# A nanobody against Deinococcus ApaG, substitution by substitution

The target, the protein ApaG from Deinococcus: MVRSMSVIVQVTPEFRPDASRTGLYVFSYHIRLENLLPVRIQLMARHWVIEEAQGETTVVEGEGVIGLQPVIESGASFEYSSWVQVKRLPAFMRGHYLCLNAEHEPFQVNIPMFTLRLPGEVLN

The starting binder, a nanobody: QVQLQESGGGLVQAGGSLRLSCVASGRIDSNTFMVWFRQAPGKERKFVAAILGSRADYAESVKGRFTISRDNAKNTVHLQMNSLKPEDTAVYYCHSVSVSDMRDYWGKGTQVTVSS

Residues are numbered sequentially along each chain, without an antibody numbering scheme. The structures and outcomes described here were all computed, and none was measured.

The site lay mostly on the target's strands. Target M44, A45, L98, L100, P106 and F107 supplied nonpolar surface, E61 and E63 flanked G62 in an acidic stretch, and H47, Q69, H96, H104 and Q108 added polar groups. The nanobody met it with all three binding loops, CDR1 to CDR3, and with its framework residue F47.

A script chose the substitutions, all in the binder. Each design was built from and compared with the working design, meaning the best one up to that point.

## CDR2 beside target Q69 and M44

The first design changed R to V at position 55, where the arginine had rested against target Q69 and hydrogen-bonded to it. Versus the working design, the valine variant was predicted to be about as good a binder, and it was not adopted. V55 still touched target Q69 but could not make the hydrogen bond, which suggested that the bond was worth little.

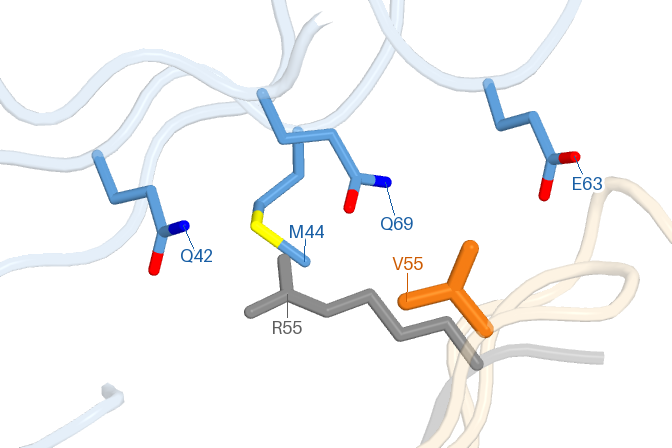
R to V at position 55, with the old side chain in gray, the new one in orange, and target Q42, M44, E63 and Q69 in blue. Here and below, any dashes link polar atoms that lie close in one sampled model; the text goes by what most predictions agree on, which may be fewer bonds.

Next came L to R at position 52, whose leucine lay against target M44. The computed verdict was detrimental, and leucine stayed. No reliable pose emerged, so the reason could only be inferred: a long, charged side chain may have fitted poorly beside a nonpolar methionine.

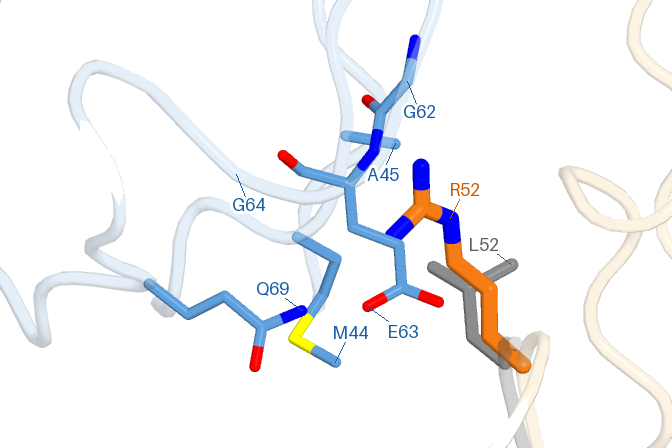
L to R at position 52, laid onto the earlier design's pose, near target M44, A45 and E63.

## CDR3 on the nonpolar strand surface

The substitution V to I at position 99 altered a residue that touched target A45 and made a backbone hydrogen bond to target H96. With isoleucine, the binder was predicted to hold the target more firmly, and this became the working design. I99 kept the same partners, so no new contact explained the gain. Its extra carbon may have filled the space beside target A45 more completely.

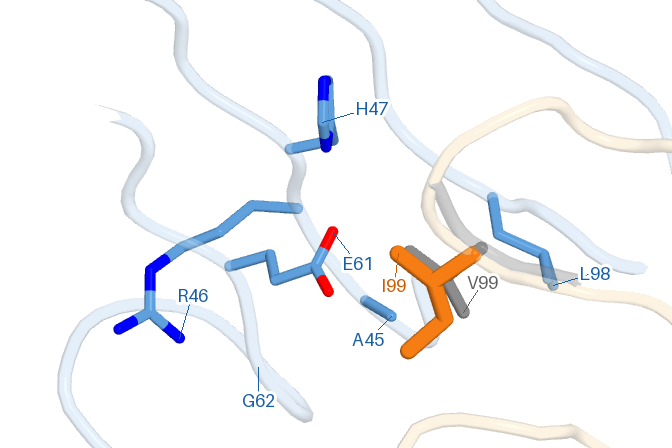
V to I at position 99, with target A45, H47, E61 and L98.

A nearby substitution, V to T at position 97, replaced a valine seated against target L98 and P106. Owing to this change, the modelled complex weakened greatly, and valine was retained. The variant could not be placed with confidence. Threonine has nearly the shape of valine but trades a methyl for a hydroxyl, so the likely cost was burying a polar group against side chains that could not hydrogen-bond to it.

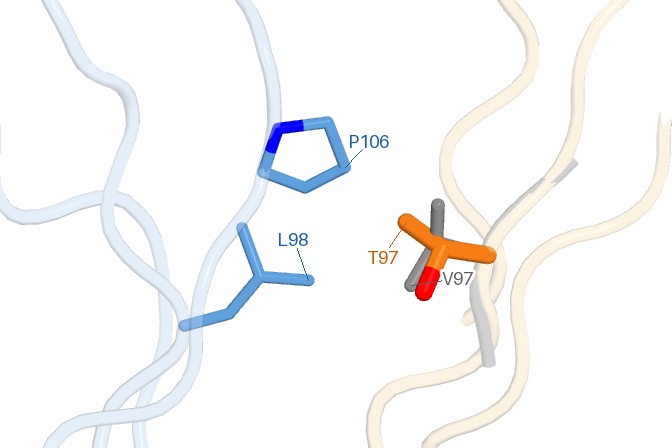
V to T at position 97, laid onto the earlier design's pose, with target L98 and P106.

## The loops facing target H104 and the acidic stretch

In CDR2, D to Y at position 57 replaced an aspartate that hydrogen-bonded to target H104. Against the working design, the variant lost heavily on predicted affinity and was dropped. It gave no trustworthy pose. Beyond removing the aspartate's bond, the substitution may have introduced a ring too large for this spot.

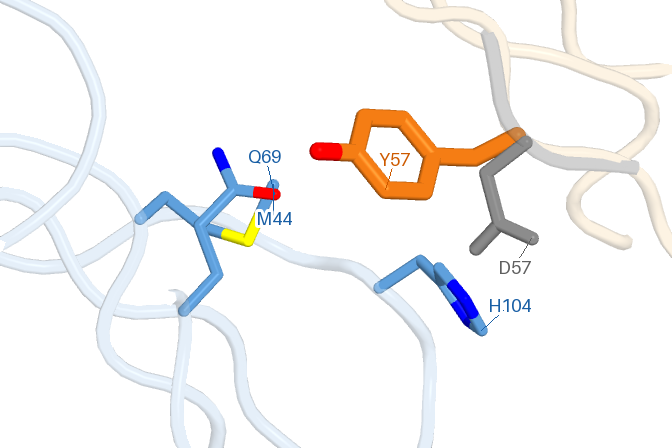
D to Y at position 57, laid onto the earlier design's pose, with target M44, Q69 and H104.

The next design paired G to Y at position 53 with R to K at position 103, in CDR3. The glycine had only grazed target E63, and the arginine had no lasting target contact. In the prediction, the pair seemed to help binding, and both entered the working design. Y53 lay against target G62 and E63, K103 made no steady contact, and binder L52 lost a contact with target E63. An aromatic ring can cover the backbone left exposed by a glycine such as target G62, which offered a plausible reason, but neither substitution was tested alone.

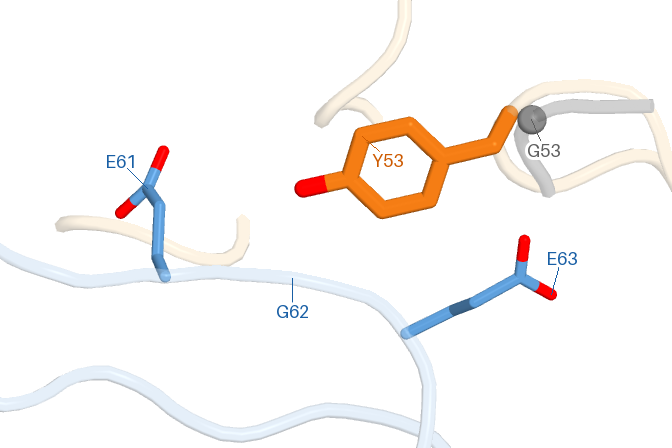
G to Y at position 53, with target E61, G62 and E63.

Then came R to T at position 55. In the current model, the arginine touched target E63, formed a salt bridge with it, and hydrogen-bonded to target Q69. Versus the working design, the threonine variant was expected to bind about equally well, so arginine remained. T55 hydrogen-bonded to target E63, and this polar link may have been an adequate replacement.

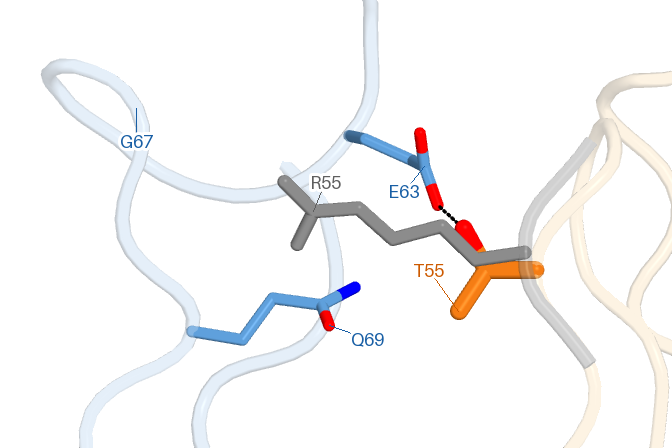
R to T at position 55, with target E63, G67 and Q69.

In CDR1, F to V at position 33 replaced a ring that leaned on target L98 and L100. The prediction judged the change detrimental, and it was not kept. V33 reached target L98 but not L100. Binder I99 gained a contact with target L98, while binder H95 lost its contact with target P106. Valine was probably too short to span this part of the interface.

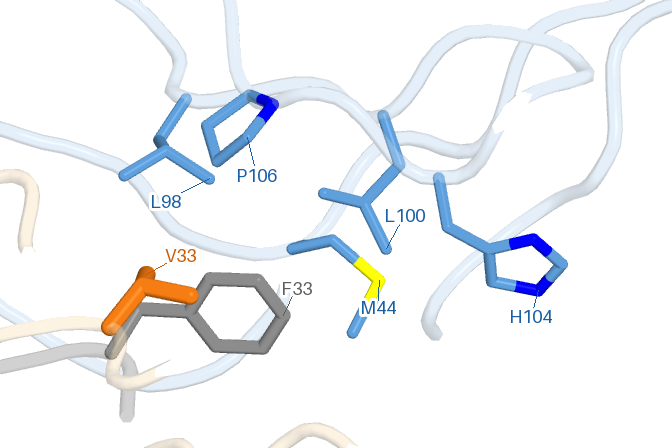
F to V at position 33, with target L98, L100, H104 and P106.

Another design combined L to W at position 52 with D to Y at position 57. The leucine had contacted target M44, and the aspartate had bonded to target H104. With both substitutions, the binder was predicted to hold the target far less firmly, and neither was carried forward. No dependable pose was found. Y57 alone had already been very costly in an earlier background, so the tryptophan's share could not be judged.

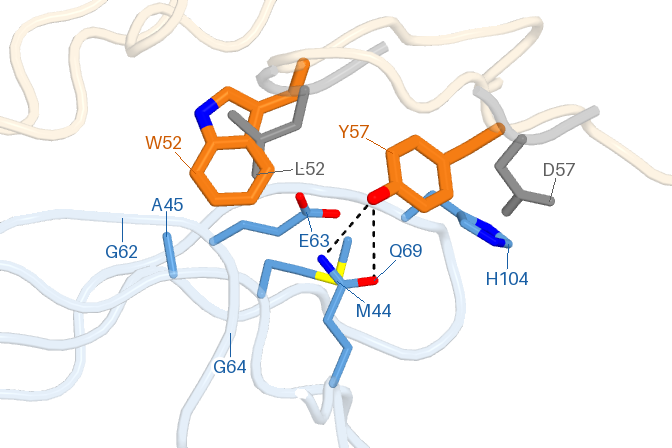
L to W at position 52 and D to Y at position 57, with target M44, E63, Q69 and H104.

In CDR3, S to L at position 100 changed a serine that lightly brushed target H47, E61 and H96. Owing to the leucine, the computed complex weakened sharply, and serine stayed. The variant's placement was uncertain, but a larger, nonpolar side chain plausibly crowded these polar neighbours while offering them no hydrogen bond.

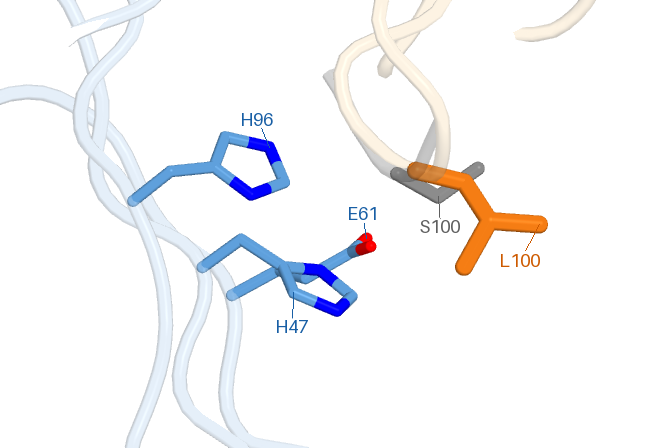
S to L at position 100, with target H47, E61 and H96.

## CDR2 around target E63

The substitution R to I at position 55 removed the arginine that paired with target E63 and hydrogen-bonded to target Q69. Against the working design, the variant lost on predicted affinity and was set aside. I55 touched both residues but could form a polar bond with neither. The missing link to target E63 was the likely cost: threonine had preserved one, and valine had been tolerated in a background where arginine showed no such salt bridge.

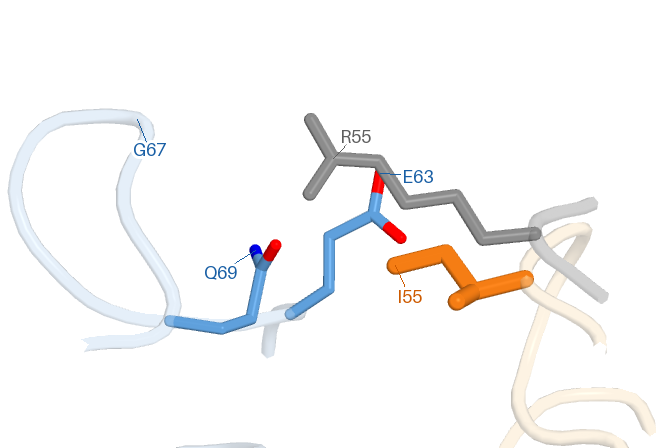
R to I at position 55, with target E63, G67 and Q69.

A related design made R to L at position 55, replacing the same arginine with its links to target E63 and Q69. In the calculation, this seemed to hurt binding, and arginine again remained. L55 touched only target Q69, consistent with the idea that target E63 was better served by a polar partner.

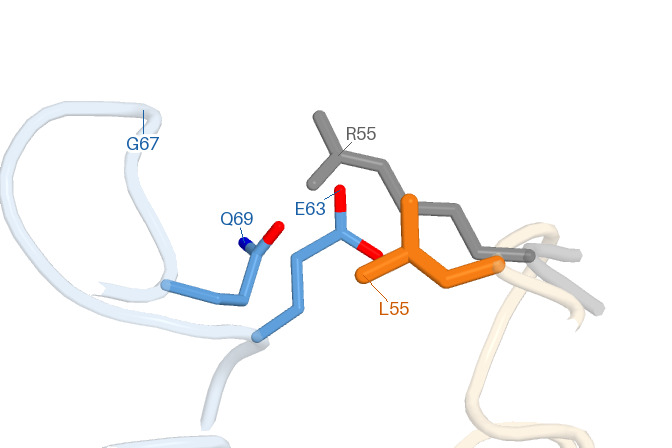
R to L at position 55, with target E63, G67 and Q69.

Next, L to F at position 52 came with Y to H at position 53. The leucine had rested on target M44, and the tyrosine on target G62 and E63. Versus the working design, this variant was predicted to be much the weaker binder, and it was discarded. F52 met target A45 and E63 instead of M44, and H53 scarcely reached target E63. Binder I99 picked up target E61 and L98, while binder D57 lost its bond to target H104. Added bulk at 52 may have shifted the loop as the smaller ring at 53 gave up coverage, but the two effects could not be separated.

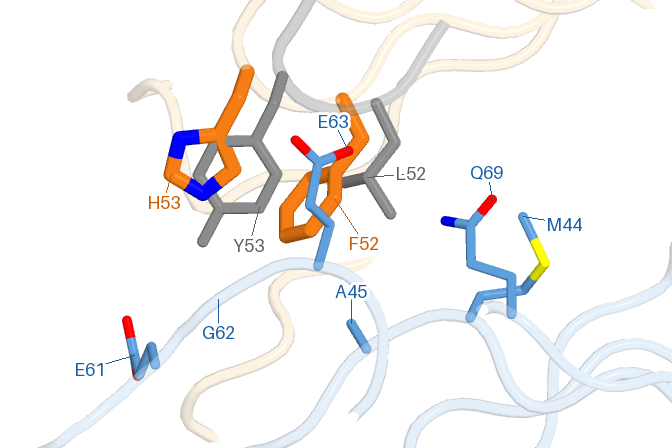
L to F at position 52 and Y to H at position 53, with target M44, A45, G62 and E63.

## CDR1 beside target L98 and L100

The following design changed F to R at position 33, where the ring had contacted target L98 and L100. The computed verdict was beneficial, and the variant became the working design. R33 lay against target L100 and hydrogen-bonded to the backbone of target H104. Arginine has a long hydrocarbon stem and a polar tip, so it probably supplied the reach that valine lacked along with a new anchor. The gain came even though binder L52 left target M44 and binder D57 lost its bond to target H104.

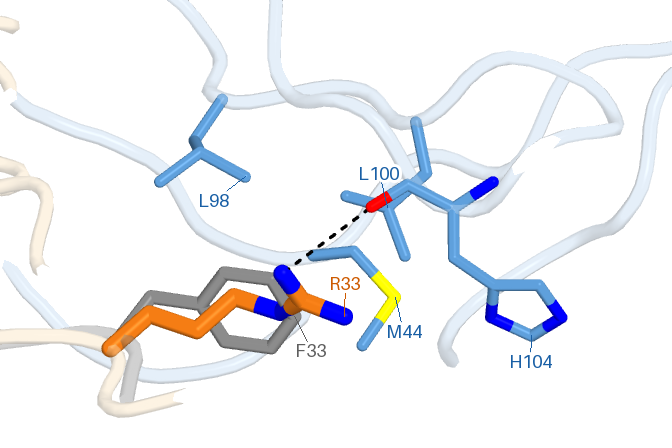
F to R at position 33, with target M44, L98, L100 and H104.

## CDR2 and CDR3 along target E61 to E63

One design joined Y to R at position 53 with S to R at position 100. The tyrosine covered target G62 and E63, and the serine by now hydrogen-bonded to target E61. With two new arginines, the binder was expected to hold the target much less firmly, and the pair was rejected. No convincing pose remained to inspect. Positive charge might seem suited to an acidic stretch, but losing the ring at 53, crowding at 100, or both may have outweighed any attraction.

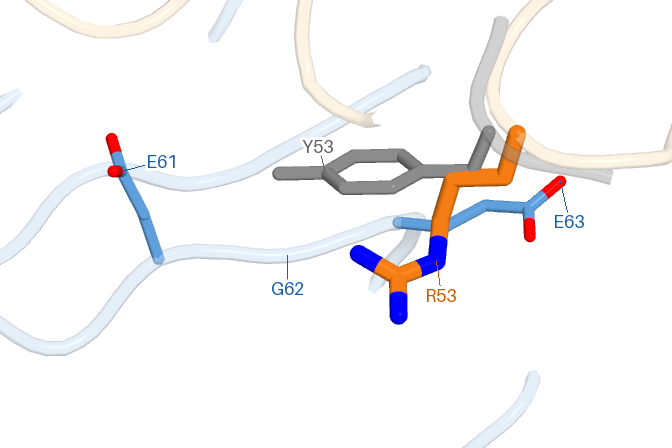
Y to R at position 53, with target E61, G62 and E63.

Another paired Y to D at position 53 with S to A at position 54. The tyrosine had lain over target G62 and E63, whereas this serine had no persistent target partner. Owing to the pair, the modelled complex weakened, and the working design stood. D53 put a negative charge near target E63, and A54 made no steady contact. Binder R33 lost its bond to the target H104 backbone, although binder L52 and I99 gained contacts with target E63 and G62, respectively. Charge repulsion was a likely contributor, but an effect of the alanine could not be excluded.

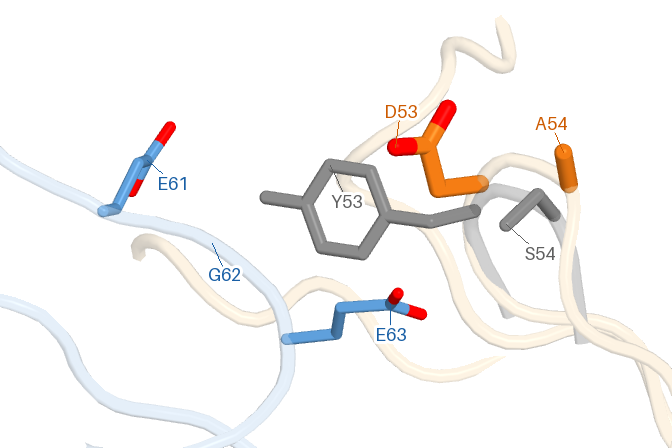
Y to D at position 53 and S to A at position 54, with target E61, G62 and E63.

The substitution S to D at position 54 was tried with S to K at position 100. Of the two serines, only the one at 100 had a steady contact, its hydrogen bond to target E61. Against the working design, the variant lost on predicted affinity and was not adopted. D54 found no lasting partner, and K100 merely skimmed target H47, E61 and H96. Lysine may have been too long to reproduce the serine's bond, though the aspartate could also have contributed.

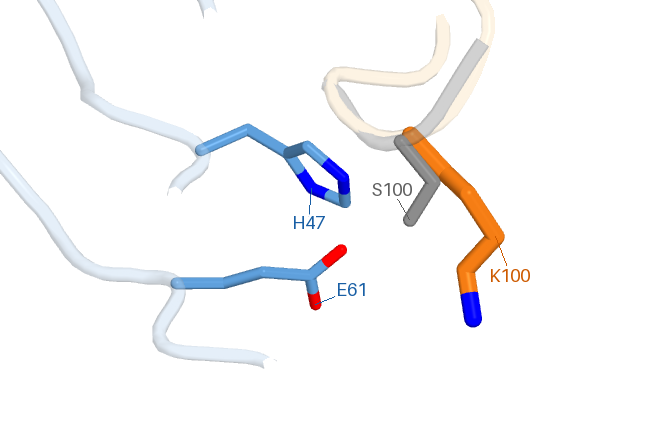
S to K at position 100, with target H47 and E61.

## The interface as a whole

The best design overall: QVQLQESGGGLVQAGGSLRLSCVASGRIDSNTRMVWFRQAPGKERKFVAAILYSRADYAESVKGRFTISRDNAKNTVHLQMNSLKPEDTAVYYCHSVSISDMKDYWGKGTQVTVSS

It carried F to R at position 33, G to Y at position 53, V to I at position 99 and R to K at position 103. Its predicted binding was far better than that of the starting nanobody, with moderate confidence in the modelled interface.

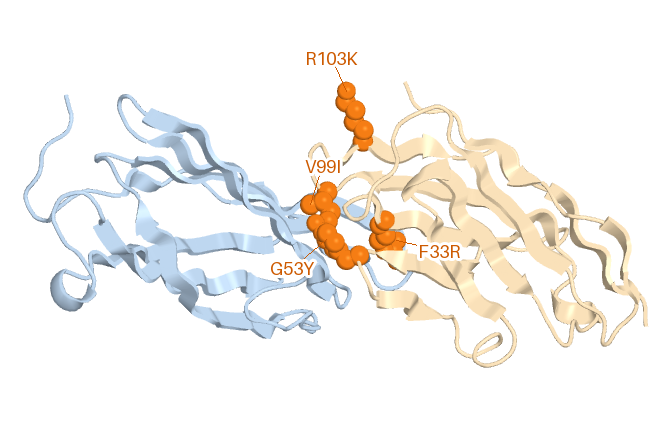
The whole final complex, with the target in pale blue, the binder in pale orange, and the side chains that differ from the start as orange spheres.

The predictions favored a nonpolar CDR3 surface on the target's strands. Binder V97 sat on target L98 and P106, where even a similarly shaped polar residue was very costly, and isoleucine did better than valine at 99, beside target A45. Binder M102 contacted target H96, L98, F107 and Q108, while binder N31, F47 and H95 met target E61, H104 and P106, respectively. Those four binder positions were never varied, so their preferences remained unknown.

Around that core, the predictions favored a long side chain with a hydrogen-bonding tip at 33, tyrosine at 53 over target G62 and E63 (introduced together with binder K103), and a small polar serine at 100 beside target E61. At 55, arginine or threonine did better than isoleucine or leucine. Leucine at 52 and aspartate at 57 were never bettered, although they, like binder R55, were not among the final steady contacts.

The choices to avoid, by these predictions, were a hydroxyl at 97, a short side chain at 33, arginine at 52, tyrosine at 57 and bulk at 100. Designs with aromatic residues at 52 or an acid at 53 also fared poorly, though that evidence came only from paired substitutions.